Q: The target is a bacterial four helix bundle protein: MNKNTNKKYDLEDRLIEFAVLIIKIAENLKNSRAGNHIAGQIVRSGTSPSLNYGEAQSAESLSDFIHKFKILLKELRETRVALKIIKRVPLINDIELVDKGITECNELISIFVKSIDTANKNTKKDKNN
The starting nanobody, numbered sequentially along its chain, is: EVQLVESGGGLVQAGGSLRLFCAASGFTVEDSNMSWLRQAPGKRREWVALINAFGYKGYADSVKDRFTISRDNAKNTVSLQMNSLKPEDTAIYFCARGRNEIGFDSLDDVEYWGQGTQVTVSS

A: All structures and effects on binding discussed here are computed rather than measured.

Q: What happens when the binder takes E to K at position 30, A to T at 53 and I to G at 102?

A: The variant is computed to be strongly unfavorable, so the starting sequence remains the working design. There, E30 in CDR1 hydrogen-bonds to target N6, A53 in CDR2 rests against target K8, and I102 in CDR3 nestles among target F65, I66, F69, S115 and A119. The variant cannot be placed reliably. Glycine would leave that largely hydrophobic patch uncovered, though any of the swaps could contribute.

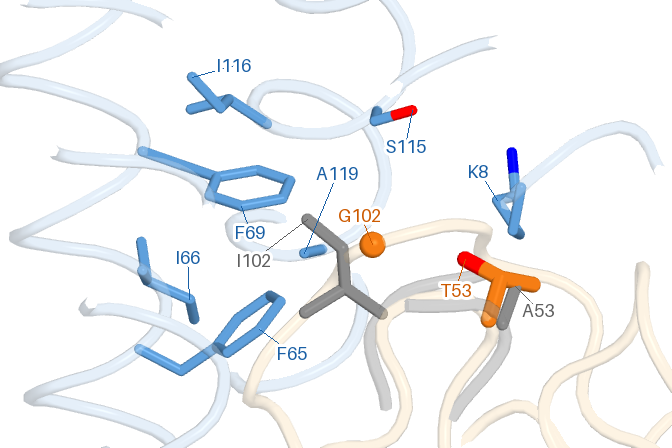
I to G at 102 and A to T at 53 are overlaid on the earlier pose, with old side chains gray, new ones orange and target residues, including K8, F65 and F69, blue. Here and below, any dashes link polar atoms that lie close in one sampled model; only those that persist from model to model count as bonds in the text.

Q: What about Y to R at position 56, in CDR2?

A: The calculation strongly disfavors it. The tyrosine lies against target A59, S61, L62 and F65 and hydrogen-bonds to the backbone of L62. No dependable pose emerges for arginine, whose flexible, charged side chain is probably a poor substitute for a flat ring beside leucine and phenylalanine.

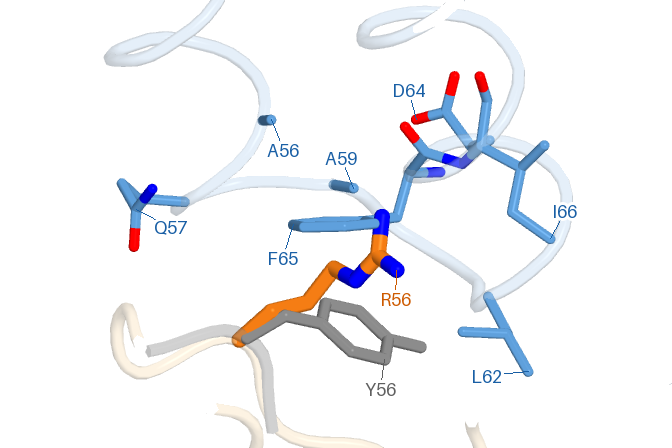
Y to R at 56 is overlaid on the earlier pose near target A59, L62 and F65.

Q: And G to I at position 103, in CDR3?

A: That is predicted to be highly deleterious. The glycine only grazes target L62, and the variant's placement is uncertain, so lost contacts offer little explanation. A branched side chain may crowd the interface or prevent a backbone shape that glycine allows.

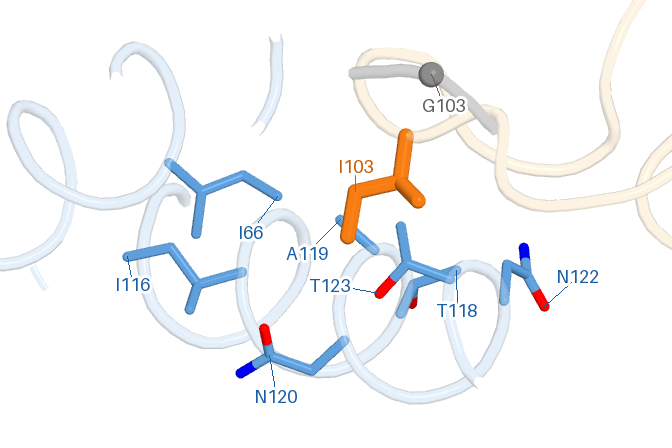
G to I at 103 is superimposed on the earlier pose near target I66, A119 and N122.

Q: How does I to L at position 102 fare?

A: It is computed to be unfavorable. Isoleucine fits against the target patch around F65, I66 and F69, while the leucine variant has no trustworthy pose. The two are equal in size and similarly hydrophobic, which suggests that the position of the branch matters here.

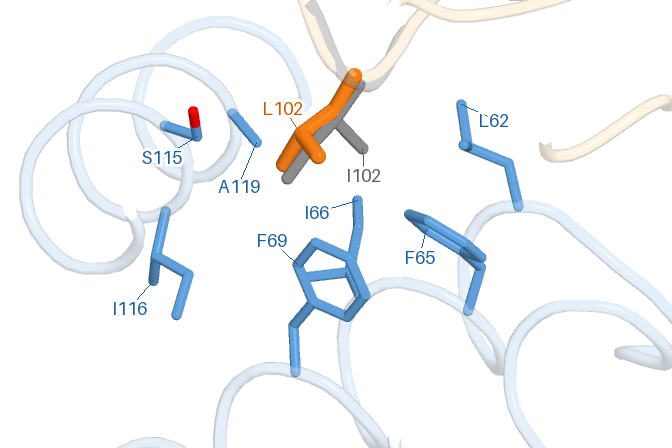
I to L at 102 is shown with target F65, I66, F69 and A119.

Q: What does D to R at position 108, in CDR3, do?

A: It is predicted to be neutral and is not carried forward. Aspartate hydrogen-bonds to target N129; arginine instead leans on N129 and forms a salt bridge with target D126. Meanwhile, binder D109 loses its hydrogen bond to target N122. The changes may cancel, or contacts near the target's chain end may count for little.

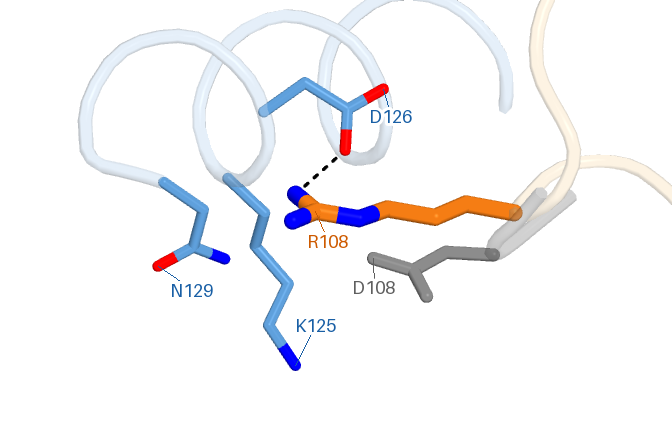
D to R at 108 appears beside target K125, D126 and N129.

Q: What about G to N at position 103?

A: The calculation disfavors it. Glycine's light touch on target L62 gives way to a variant that cannot be placed with confidence. Since both polar asparagine and hydrophobic isoleucine lose out, the difficulty may lie in having a side chain here at all.

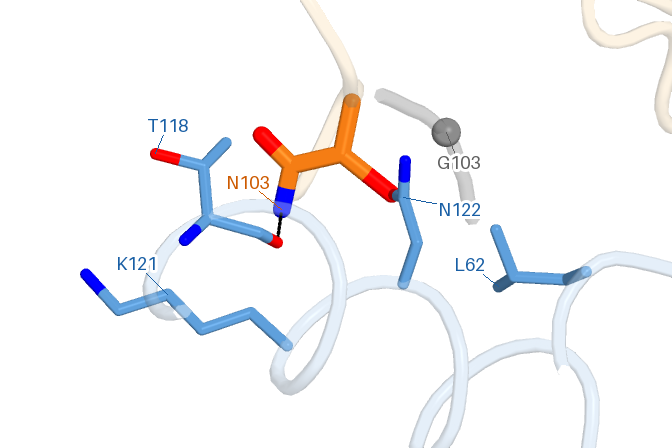
G to N at 103 is shown with target L62, T118 and N122.

Q: Suppose we combine E to W at position 30, G to N at 58 and E to D at 101?

A: This variant is favored by the calculation and becomes the working design. W30 gives up the glutamate's hydrogen bond to target N6 and lies against target Y9, pairing aromatic surfaces. N58 in CDR2 brushes target E60, where glycine had no consistent contact. In CDR3, E101 formed salt bridges with target K7 and K8; the shorter D101 keeps K8 and both touches and hydrogen-bonds to target S115.

Other contacts shift too. Binder F54 gains contact with target S115 and a backbone hydrogen bond to target Y53, while binder Y56 now bonds to the target backbone at A59 and S61 instead of L62. Binder A53 loosens against target K8, and binder D109 loses its bond to target N122. No single swap can take the credit.

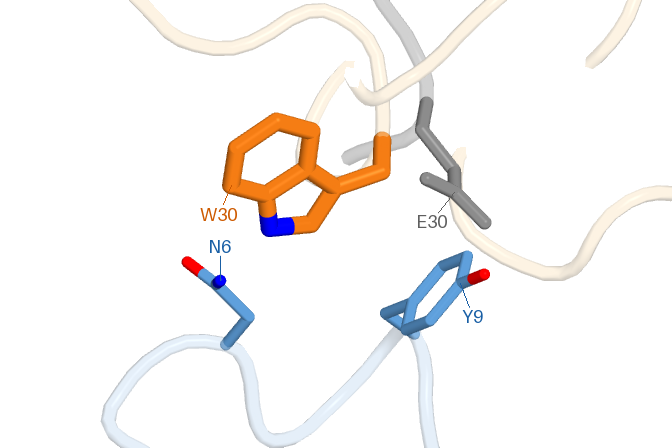
E to W at 30 appears beside target N6 and Y9.

Q: What follows from W to S at position 30?

A: It is predicted to be highly deleterious. Tryptophan rests against target Y9, and with serine the binder finds no reliable pose. A small polar side chain probably cannot replace that broad surface, which suggests that W30 matters in this working design.

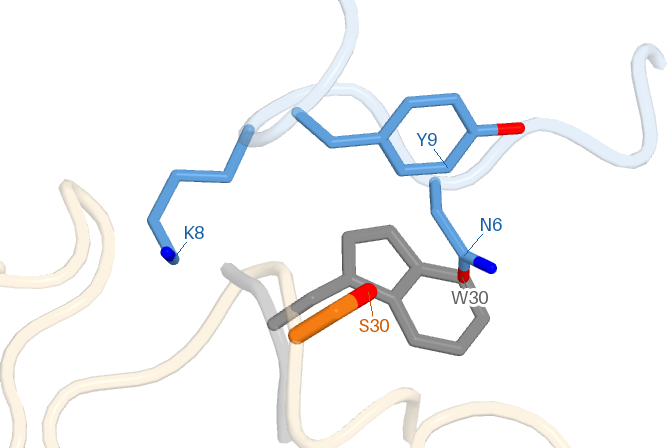
W to S at 30 is shown with target N6, K8 and Y9.

Q: And Y to W at position 56?

A: The swap is computed to be strongly unfavorable. Tyrosine sits against target Q57, A59, L62 and F65 while hydrogen-bonding to the backbone of A59 and S61. The variant's contacts are uncertain, but tryptophan is bulkier and lacks the hydroxyl. Taken with the arginine result, this points to a need for tyrosine's particular shape and bonding.

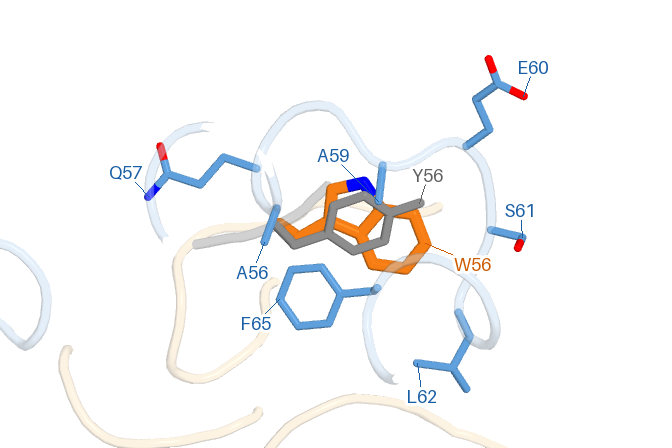
Y to W at 56 is shown among target A59, S61, L62 and F65.

Q: How does F to L at position 104, in CDR3, fare?

A: The calculation strongly disfavors it. Phenylalanine only skims target L62 and D126, and the variant has no dependable placement, so the contacts do not explain the size of the effect. The ring might support the loop's own shape.

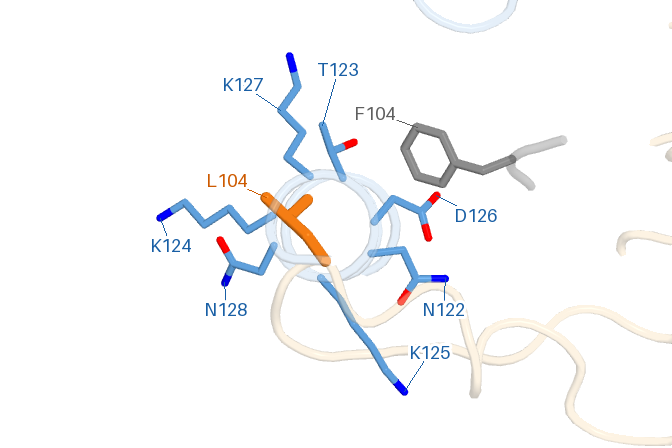
F to L at 104 is overlaid on the earlier pose near target N122, T123 and D126.

Q: What about W to I at position 30, G to L at 103 and F to H at 104?

A: Together they are predicted to be highly deleterious. W30 lies on target Y9, while G103 and F104 make only glancing contact; where their replacements would sit is unclear. Each position has already proved sensitive to a single swap, so any or all could be responsible.

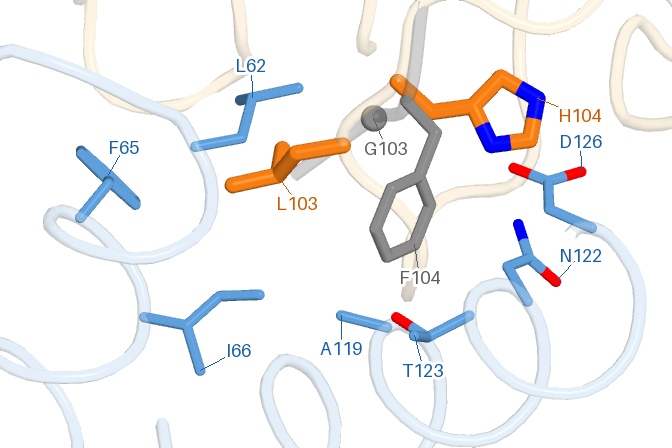
F to H at 104 and G to L at 103 are superimposed on the earlier pose near target L62, N122 and D126.

Q: And F to L at position 54, G to S at 55 and D to E at 105?

A: This combination is computed to be strongly unfavorable. F54 in CDR2 is surrounded by target K8, L11, Y53, F65, F69 and S115. Binder G55 just brushes target Q57, and D105 in CDR3 has no consistent partner. The variant's pose is unreliable. Leucine may underfill the aromatic pocket, though the other swaps could also disturb their loops.

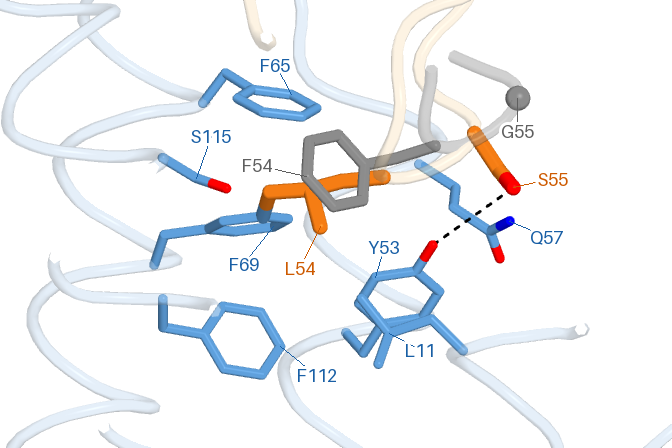
F to L at 54 and G to S at 55 appear with target L11, Y53, Q57, F65 and F69.

Q: What does N to G at position 100, in CDR3, do?

A: It is predicted to be highly beneficial, and the variant becomes the working design. Asparagine rests against target T118, which glycine hardly reaches. The gains come from its neighbors: binder R99 makes backbone and side-chain hydrogen bonds to target N122, and binder I102 regains contact with target F69, although binder F54 loses its backbone bond to target Y53. Glycine plausibly gives the loop the room or flexibility to settle against the helices.

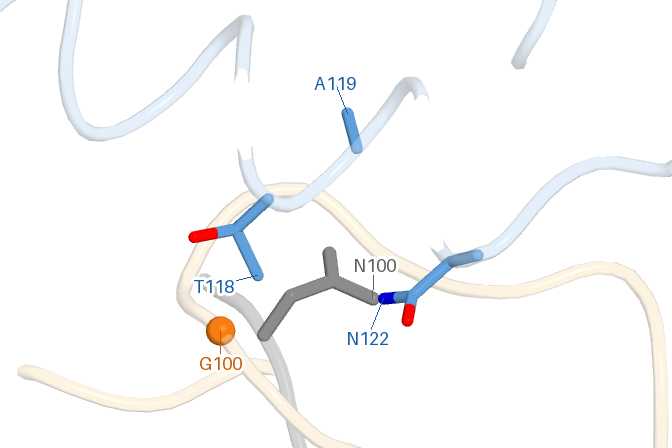
N to G at 100 is shown beside target T118, A119 and N122.

Q: Suppose we combine W to D at position 30, F to L at 54 and Y to M at 56?

A: The variant is strongly disfavored by the calculation. W30 no longer has a consistent target contact in the working design, but F54 still fills its pocket, and Y56 still bonds to the target backbone at A59 and S61. The variant cannot be placed reliably. Losing both CDR2 rings is a likely cause, though no swap is isolated.

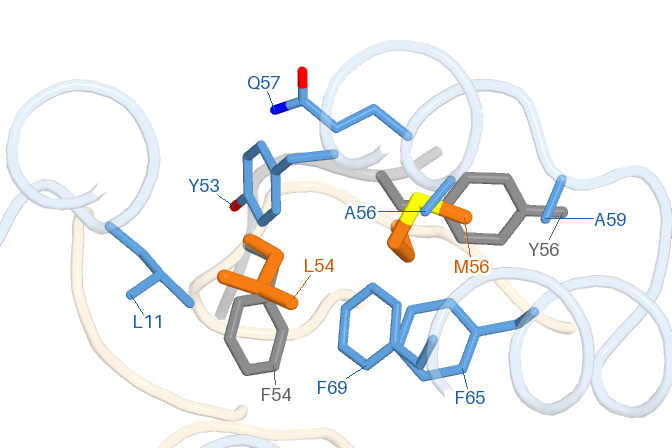
F to L at 54 and Y to M at 56 are shown with target Y53, A59, F65 and F69.

Q: What happens with W to E at position 30, N to G at 58 and D to E at 101, which restore the starting residues there?

A: That is computed to be strongly unfavorable. E30 only grazes target Y9, and G58 loses the asparagine's light contacts with target E60, S61 and L62. E101 keeps the hydrogen bond to target S115 but lacks the salt bridge with target K8. Binder Y56 also loses its bonds to the target backbone, and binder G103 its backbone bond to target N122. The earlier trio therefore still seems to matter as a group, even with G100 present.

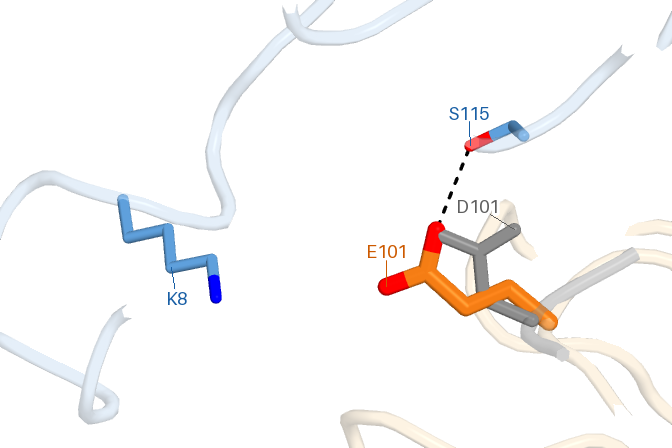
D to E at 101 appears with target K8 and S115.

Q: How about D to S at position 105, S to D at 106 and D to E at 108?

A: These CDR3 swaps are predicted to be highly deleterious. The original residues only skim the target between N122 and K127, and the variant yields no trustworthy pose, so the contacts leave the result unexplained. Net charge is unchanged, which hints at an effect of charge placement or loop shape.

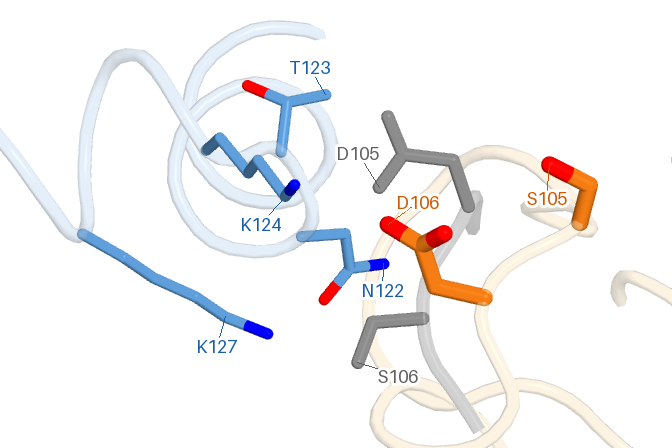
D to S at 105 and S to D at 106 are overlaid on the earlier pose near target N122, K124 and K127.

Q: And W to Y at position 30, A to V at 53 and D to N at 101?

A: The calculation strongly disfavors this variant. Binder W30 has no regular partner and A53 scarcely meets target K8, whereas D101 forms a salt bridge with K8 and a hydrogen bond to target S115. The new contacts are uncertain. Uncharged asparagine cannot keep the salt bridge, and valine might crowd the same lysine, but the effects cannot be separated.

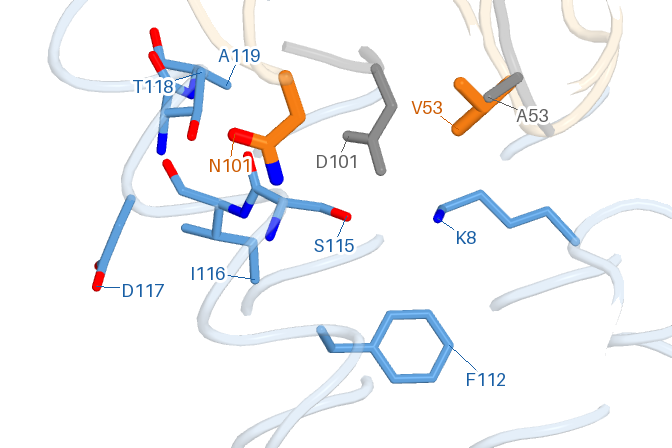
D to N at 101 and A to V at 53 are superimposed on the earlier pose near target K8 and S115.

Q: What does F to D at position 54 do?

A: It is computed to be strongly unfavorable. Phenylalanine nestles among target L11, Y53, F65 and F69, and the aspartate variant has no reliable placement. Trading that ring for a small, charged group probably leaves a cavity and buries a charge, a cost that nearby target K8 apparently cannot offset.

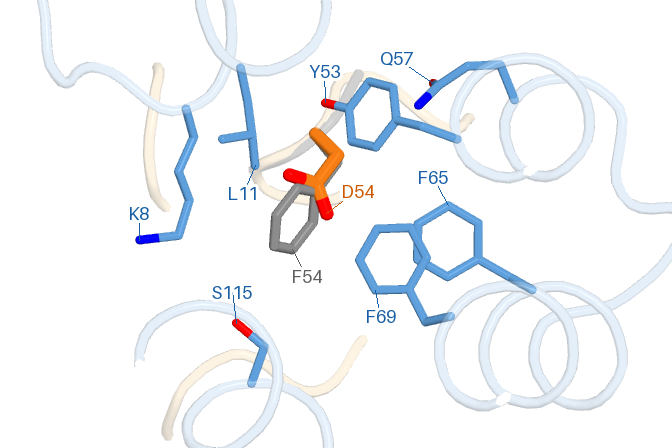
F to D at 54 is overlaid on the earlier pose among target K8, L11, Y53, F65 and F69.

Q: Which design comes out best overall?

A: The best carries E to W at position 30, G to N at 58, N to G at 100 and E to D at 101. The calculation strongly favors it over the start, and its predicted interface is moderately confident.

Its sequence is: EVQLVESGGGLVQAGGSLRLFCAASGFTVWDSNMSWLRQAPGKRREWVALINAFGYKNYADSVKDRFTISRDNAKNTVSLQMNSLKPEDTAIYFCARGRGDIGFDSLDDVEYWGQGTQVTVSS

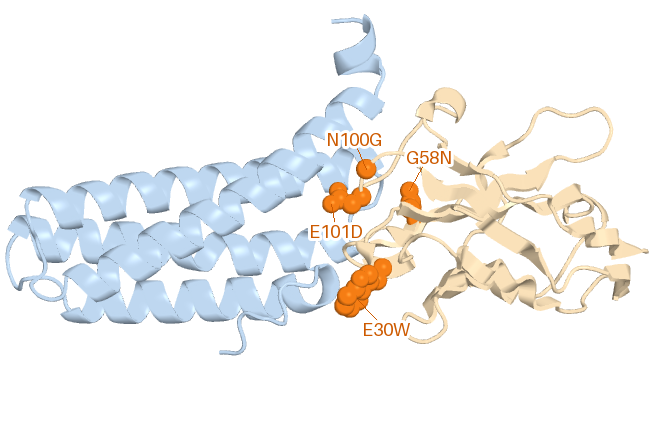
The whole final complex is shown with the target pale blue, the binder pale orange and the side chains that differ from the start as orange spheres.

Q: What does this target want from a binder?

A: The predictions favor closely fitted hydrophobic side chains around target F65 and F69: phenylalanine at binder position 54, isoleucine at 102, and tyrosine at 56, which also hydrogen-bonds to the target backbone. Beside that core, they favor aspartate at 101, reaching target K8 and S115, as part of a set with binder W30 and N58. They also favor glycine at 100 and 103, which seems to let CDR3 lie close enough for binder R99, G103, F104 and D109 to meet target N122.

They argue against shrinking or charging the core residues, adding side chains at 103, and assuming that similar residues, such as leucine for isoleucine at 102, are interchangeable. Lightly contacting positions call for care too, since replacing binder F104, or changing 105, 106 and 108 together, is predicted to be costly.